# Designing a minibinder against a PemK/MazF toxin

The target is a bacterial PemK/MazF family toxin from a type II toxin-antitoxin system.

Target sequence: MAKSNSVFKRGDIVYASLGNYPGSCKQSGERPCLVVSSNRNNIVSPIITVCPITTRLRRNPMHISISKDNVQGYFLKDSEIMVEQITILDKKSIISKYGYVKPEFMTEVDEILYKHLGLAAPLGYDQEDDKAGDPS

Starting binder, 83 residues: HVEGPEVTVEGKEEPNKDGREVWRYTTTVRAKDKEKLAEFQQQIQRLQDQVNQLVAEEPEPLTEAEAKLASQQLAAQVLQLLQ

The site comprises the target's N-terminal loop (K3 to K9), helical residues N39, R40, I43 and V44, the following loop at S45 and P46, and helical K91 and K92. The binder presents two helices and their connecting loop.

All structures here are modeled, and every binding outcome is a prediction drawn from them rather than a measurement. Each mutant is made from and compared with the incumbent, the best design so far. Mutated positions always belong to the binder.

## The faces of the two helices

Q: What does A70→V do in helix 2?

A: It is predicted to impair binding. Valine rests against target I43 and V44, which alanine only grazes. However, binder Q73 loses target V44, and binder Q50 loses its hydrogen bond to the target V7 backbone. The extra bulk may unseat the helices.

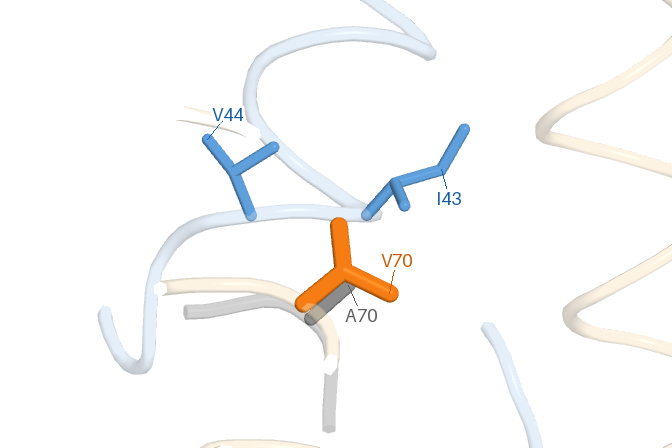
A70→V beside target I43 and V44, with the old side chain gray, the new one orange and target residues blue. Throughout, dashed lines are the polar contacts of just the one model drawn; a bond that most other predictions lack is treated as absent in the text.

Q: How does Q50→E fare in helix 1?

A: Predicted binding improves, making this the incumbent. Both side chains lie against target V7 and hydrogen-bond to its backbone, so the contacts do not explain the gain. A carboxylate may be the better acceptor, or suit the nearby lysines.

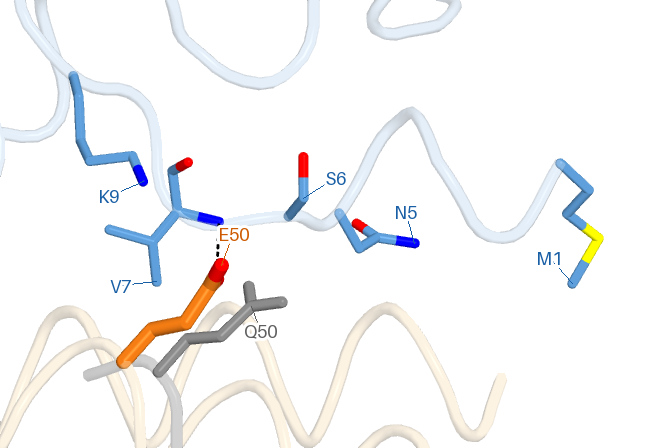
Q50→E with target N5, S6, V7 and K9.

Q: What follows from Q73→Y in helix 2?

A: The mutation is predicted to impair binding severely. In the incumbent, Q73 fits against target V44, S45 and P46 and hydrogen-bonds to target K91. Tyrosine keeps only S45 and P46, suggesting that a rigid ring cannot replace the flexible amide.

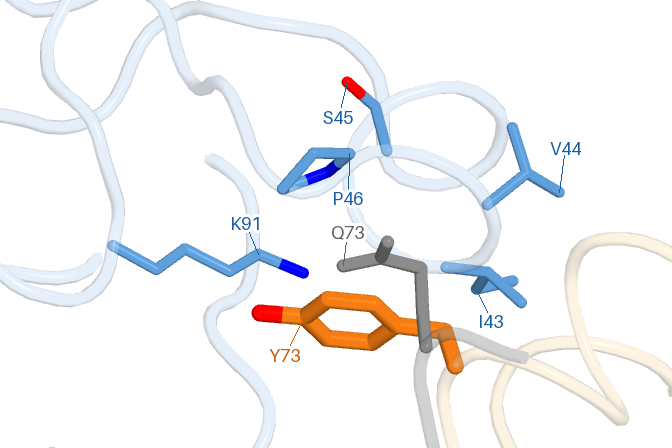
Q73→Y with target V44, S45, P46 and K91.

Q: What about Q73→F + L81→R, both in helix 2?

A: Predicted binding is greatly impaired, and the model cannot place the binder reliably. Phenylalanine lacks a group to hydrogen-bond with target K91, while arginine replaces a leucine that touches target N5. Either could contribute.

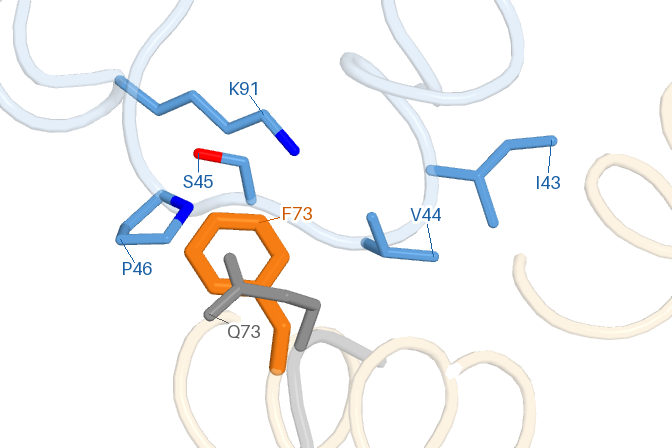
Q73→F with target V44, S45, P46 and K91.

Q: How does V51→K + Q80→E fare, with a mutation in each helix?

A: The pair is predicted to impair binding. V51 only brushes target V7. Lysine hydrogen-bonds to the target I43 backbone but approaches target K91, where repulsion is plausible. Position 80 stays marginal near target K92, and the two effects cannot be separated.

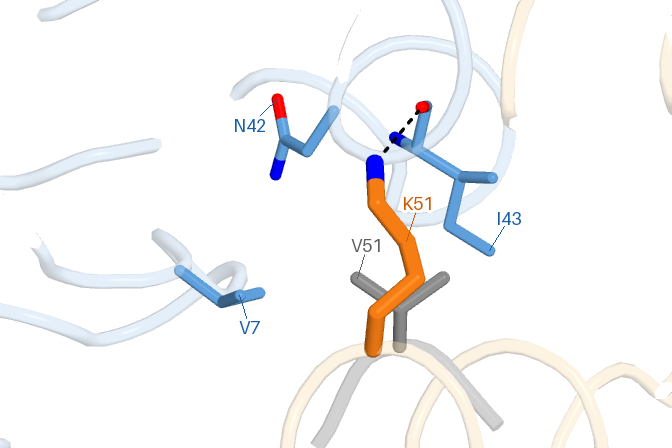
V51→K with target V7, N42 and I43.

Q: What does L54→Y do in helix 1?

A: It impairs predicted binding. Both residues contact target V7, K9 and I43. Some packing appears elsewhere, but binder Q73 loses its hydrogen bond to target K91, so accommodating the ring may shift the binder.

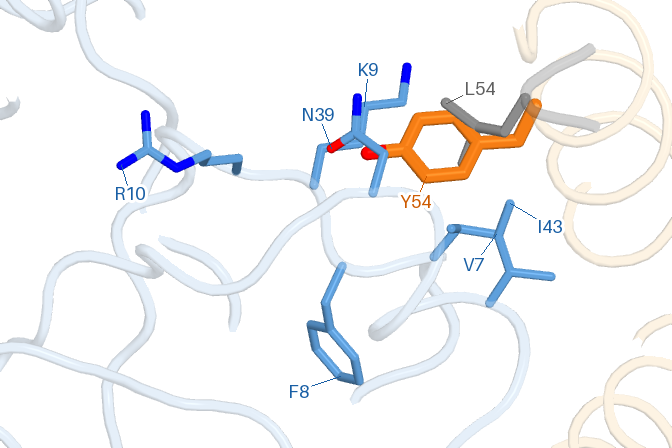
L54→Y with target V7, K9, N39 and I43.

## The connecting loop and its flanks

Q: What is the effect of P61→D in the loop?

A: Binding is predicted to be impaired. The backbone hydrogen bond to target R40 survives, while binder Q73's bond to target K91 disappears. The local contacts offer little explanation, though proline may help hold the loop's shape.

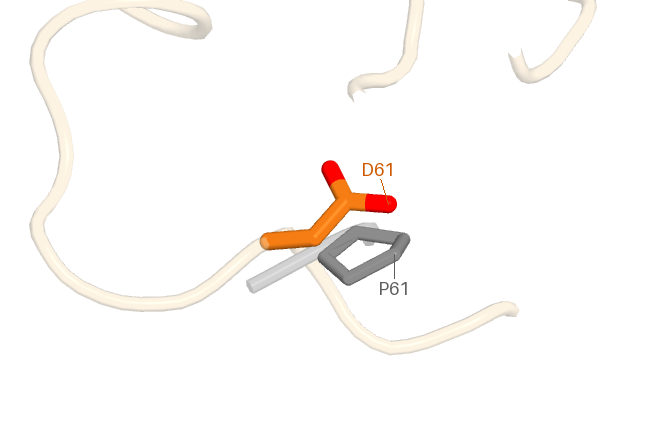
Close-up of P61→D, with no target residue near enough to draw.

Q: How does E66→W fare in helix 2?

A: A large impairment is predicted. Tryptophan lies against target R40 and V44 but gives up glutamate's salt bridge to R40. The hydrogen bonds from binder P61 to target R40 and binder Q73 to target K91 also vanish. Added surface apparently cannot replace these polar links.

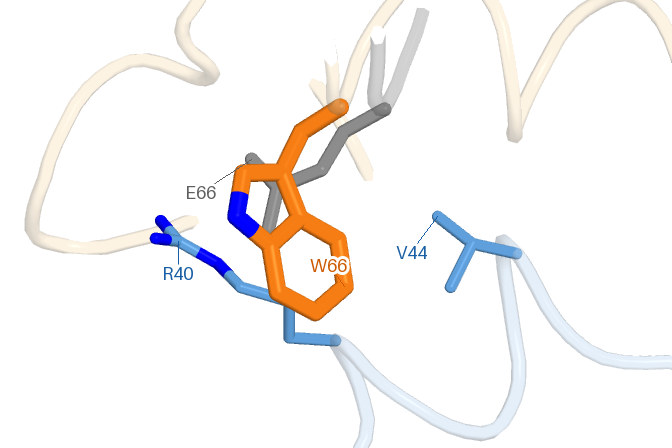
E66→W with target R40 and V44.

Q: What happens with E58→Y in the loop?

A: The mutation is predicted to impair binding. Tyrosine still leans on target R40 and hydrogen-bonds to the backbone of target N39 and R40, but glutamate's salt bridge is gone. Charge pairing seems worth more here than the new bonds.

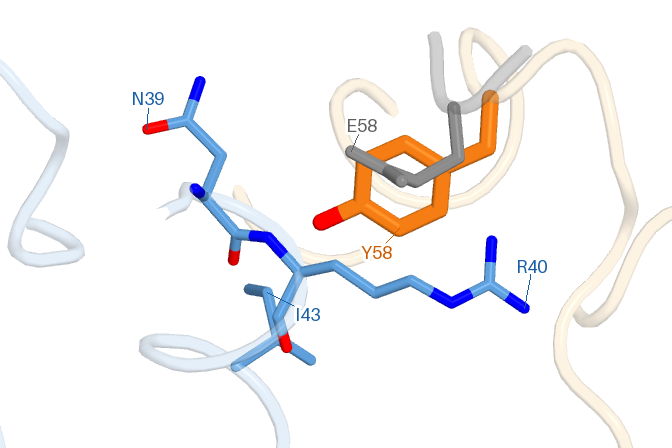
E58→Y with target N39, R40 and I43.

Q: And V55→E in helix 1?

A: Predicted binding is sharply impaired. Valine sits against target I43, whereas glutamate finds no lasting partner. The likely cost is trading a hydrophobic contact for a charge beside a nonpolar side chain.

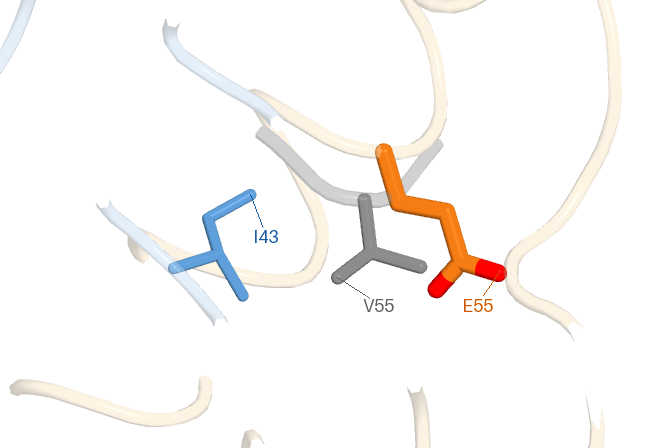
V55→E beside target I43.

## The helices along the target's N-terminal loop

Q: What does R46→E + Q77→L do, with a mutation in each helix?

A: Predicted binding is essentially unchanged, and the incumbent stays. Neither residue at 46 engages the target consistently. Q77 skims target N5 and S6, whereas leucine contacts target S6 and V7 and makes a backbone hydrogen bond to N5. Those gains may be offset as binder L47 loses target S6 and binder E50 loses its bond to target V7.

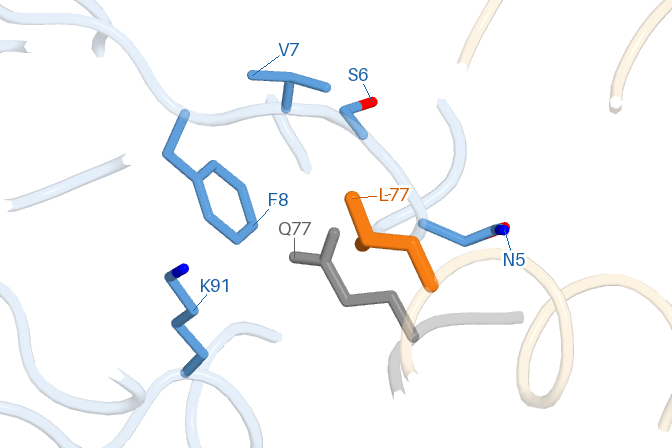
Q77→L with target N5, S6 and V7.

Q: How does Q73→W fare in helix 2?

A: It is predicted to impair binding heavily. Tryptophan touches target V7 and K91, abandoning target V44, S45 and P46 and the K91 hydrogen bond. As with the other aromatic replacements, the ring seems unable to reproduce glutamine's fit.

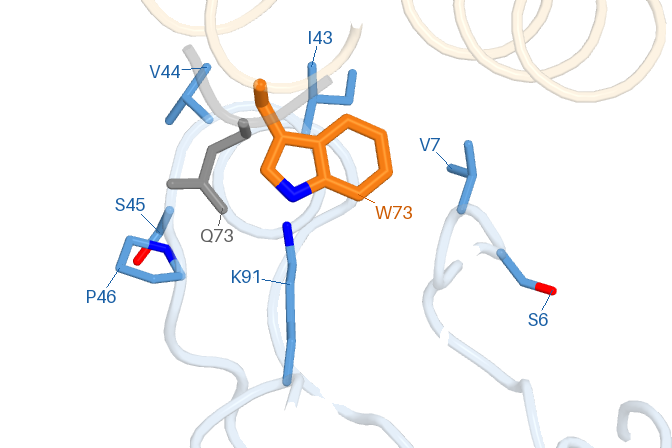
Q73→W with target V7, V44, S45, P46 and K91.

Q: What follows from L47→I + P61→L, in helix 1 and the loop?

A: Predicted binding is greatly impaired, and no trustworthy arrangement of the complex emerges. In the incumbent, L47 touches target S6 and the P61 backbone bonds to target R40. Losing proline may loosen the loop, but this pair cannot isolate the cause.

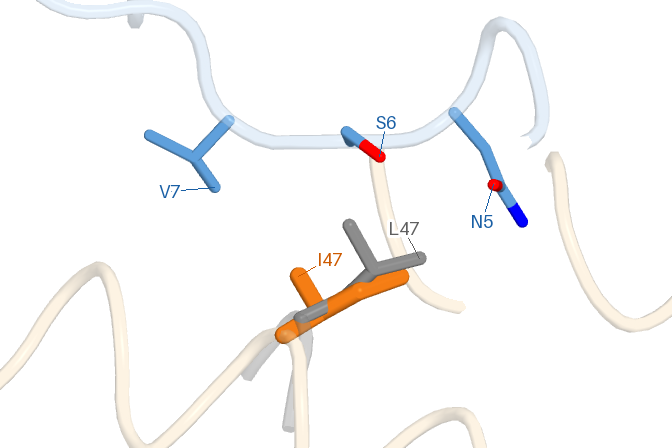
L47→I with target N5, S6 and V7.

Q: What about L47→I + V51→F, both in helix 1?

A: The pair is predicted to improve binding and becomes the incumbent. Position 47 trades target S6 for N5. Phenylalanine spans target V7 and I43, where valine only brushed V7, plausibly filling a hydrophobic gap. Binder L54 shifts from target V7 toward N39, and binder E58 gains target I43. Neither mutation is tested alone, so the credit is shared.

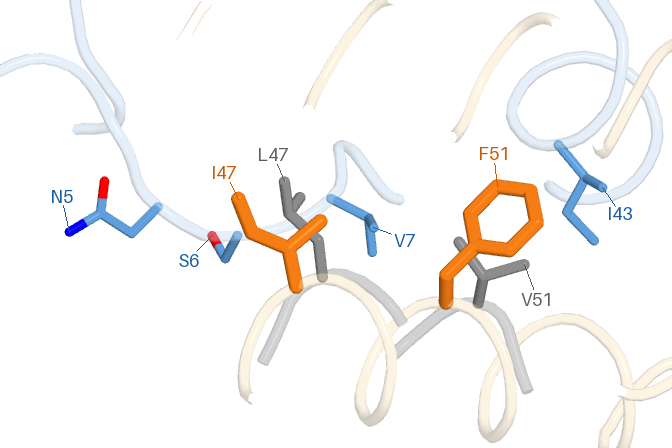
L47→I + V51→F with target N5, S6, V7 and I43.

## Where helix 1 meets the loop

Q: What does E58→D do in the loop?

A: It is predicted to impair binding. Aspartate keeps the salt bridge to target R40 but loses glutamate's packing against target R40 and I43. Together with the tyrosine mutant, this suggests the position needs both charge and reach.

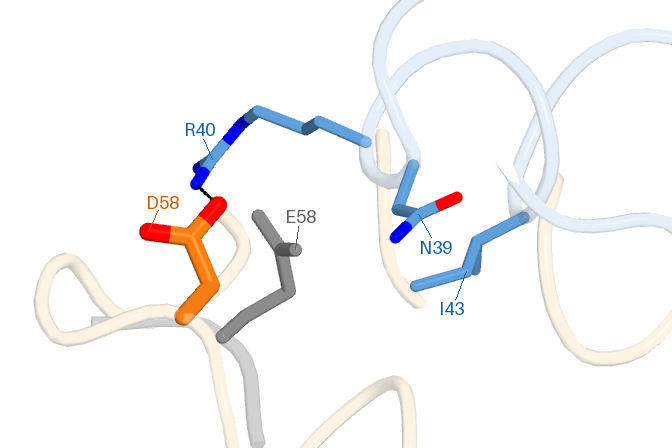
E58→D with target N39, R40 and I43.

Q: How does L54→I + L62→W fare, in helix 1 and the loop?

A: A severe impairment is predicted. Isoleucine adds target V7 to leucine's contacts with K9, N39 and I43. Tryptophan presses on target R40, I43 and V44, where L62 has only glancing contact. Yet binder V55 and E58 both lose target I43, and binder E50 loses target S6. The new side chains may displace useful neighbors, though neither can be singled out.

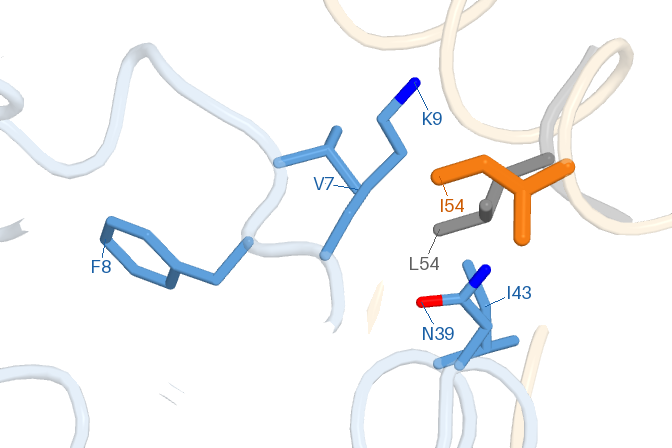
L54→I with target V7, K9, N39 and I43.

Q: What is the effect of Q53→E in helix 1?

A: Predicted binding stays about level, so the mutation is not kept. Neither side chain has a persistent target contact, which probably leaves the added charge with little to do.

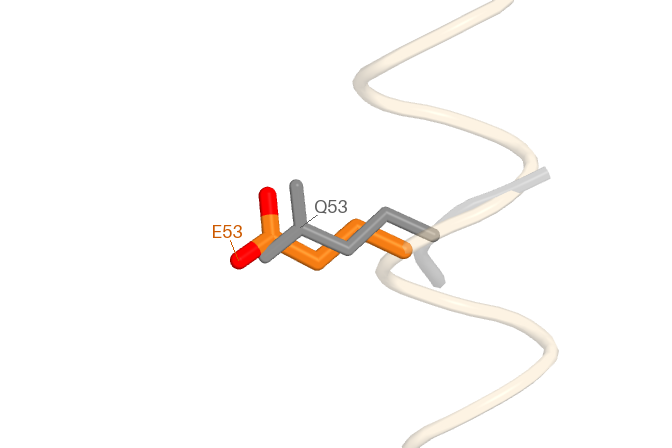
Close-up of Q53→E, with no target residue near enough to draw.

Q: What happens with E58→R + E66→D, in the loop and helix 2?

A: The pair is predicted to impair binding greatly, and the binder's placement becomes uncertain. Both glutamates form salt bridges with target R40 in the incumbent. Arginine would bring a like charge and aspartate a shorter reach, so either may contribute.

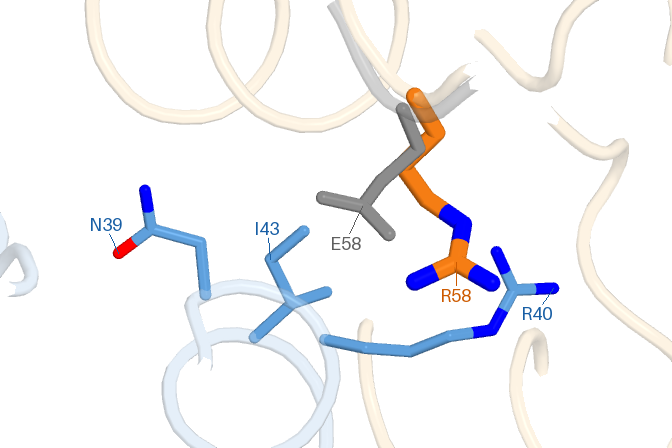
E58→R laid onto the incumbent's pose, with target N39, R40 and I43.

## What this target wants

The best design carries L47→I + Q50→E + V51→F. It is predicted to bind far better than the start, with a confidently modeled interface.

Final sequence: HVEGPEVTVEGKEEPNKDGREVWRYTTTVRAKDKEKLAEFQQQIQRIQDEFNQLVAEEPEPLTEAEAKLASQQLAAQVLQLLQ

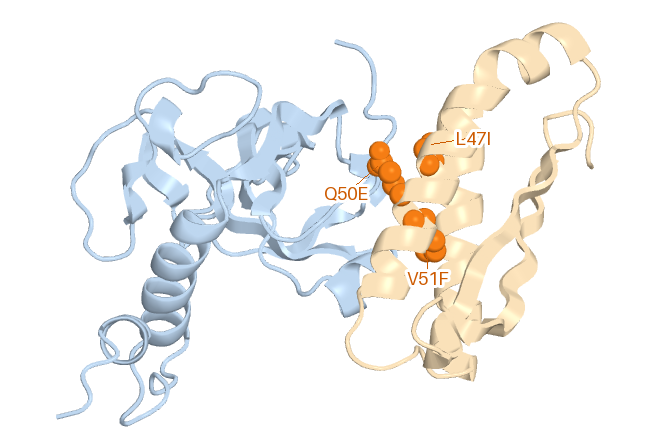
The final complex, with the target pale blue, the binder pale orange and side chains differing from the start as orange spheres.

The predictions favor a hydrophobic helix 1 face over target V7 and I43, built from binder F51, L54 and V55, with I47 beside target N5. They favor glutamate at binder 50, bonded to the target V7 backbone.

Around target R40, they favor full-length glutamates at binder 58 and 66 and proline at 61, whose backbone joins that of binder E60 in bonding to the arginine. On helix 2, they favor a small residue at 70 and glutamine at 73, fitting target V44, S45 and P46 while reaching K91. Binder positions 46, 53 and 77 appear more tolerant.

They disfavor aromatic rings at binder 54, 58, 66 and 73, a negative charge at 55, and probably positive charges near target R40 or K91. Added contacts tend not to help predicted binding when they displace existing ones.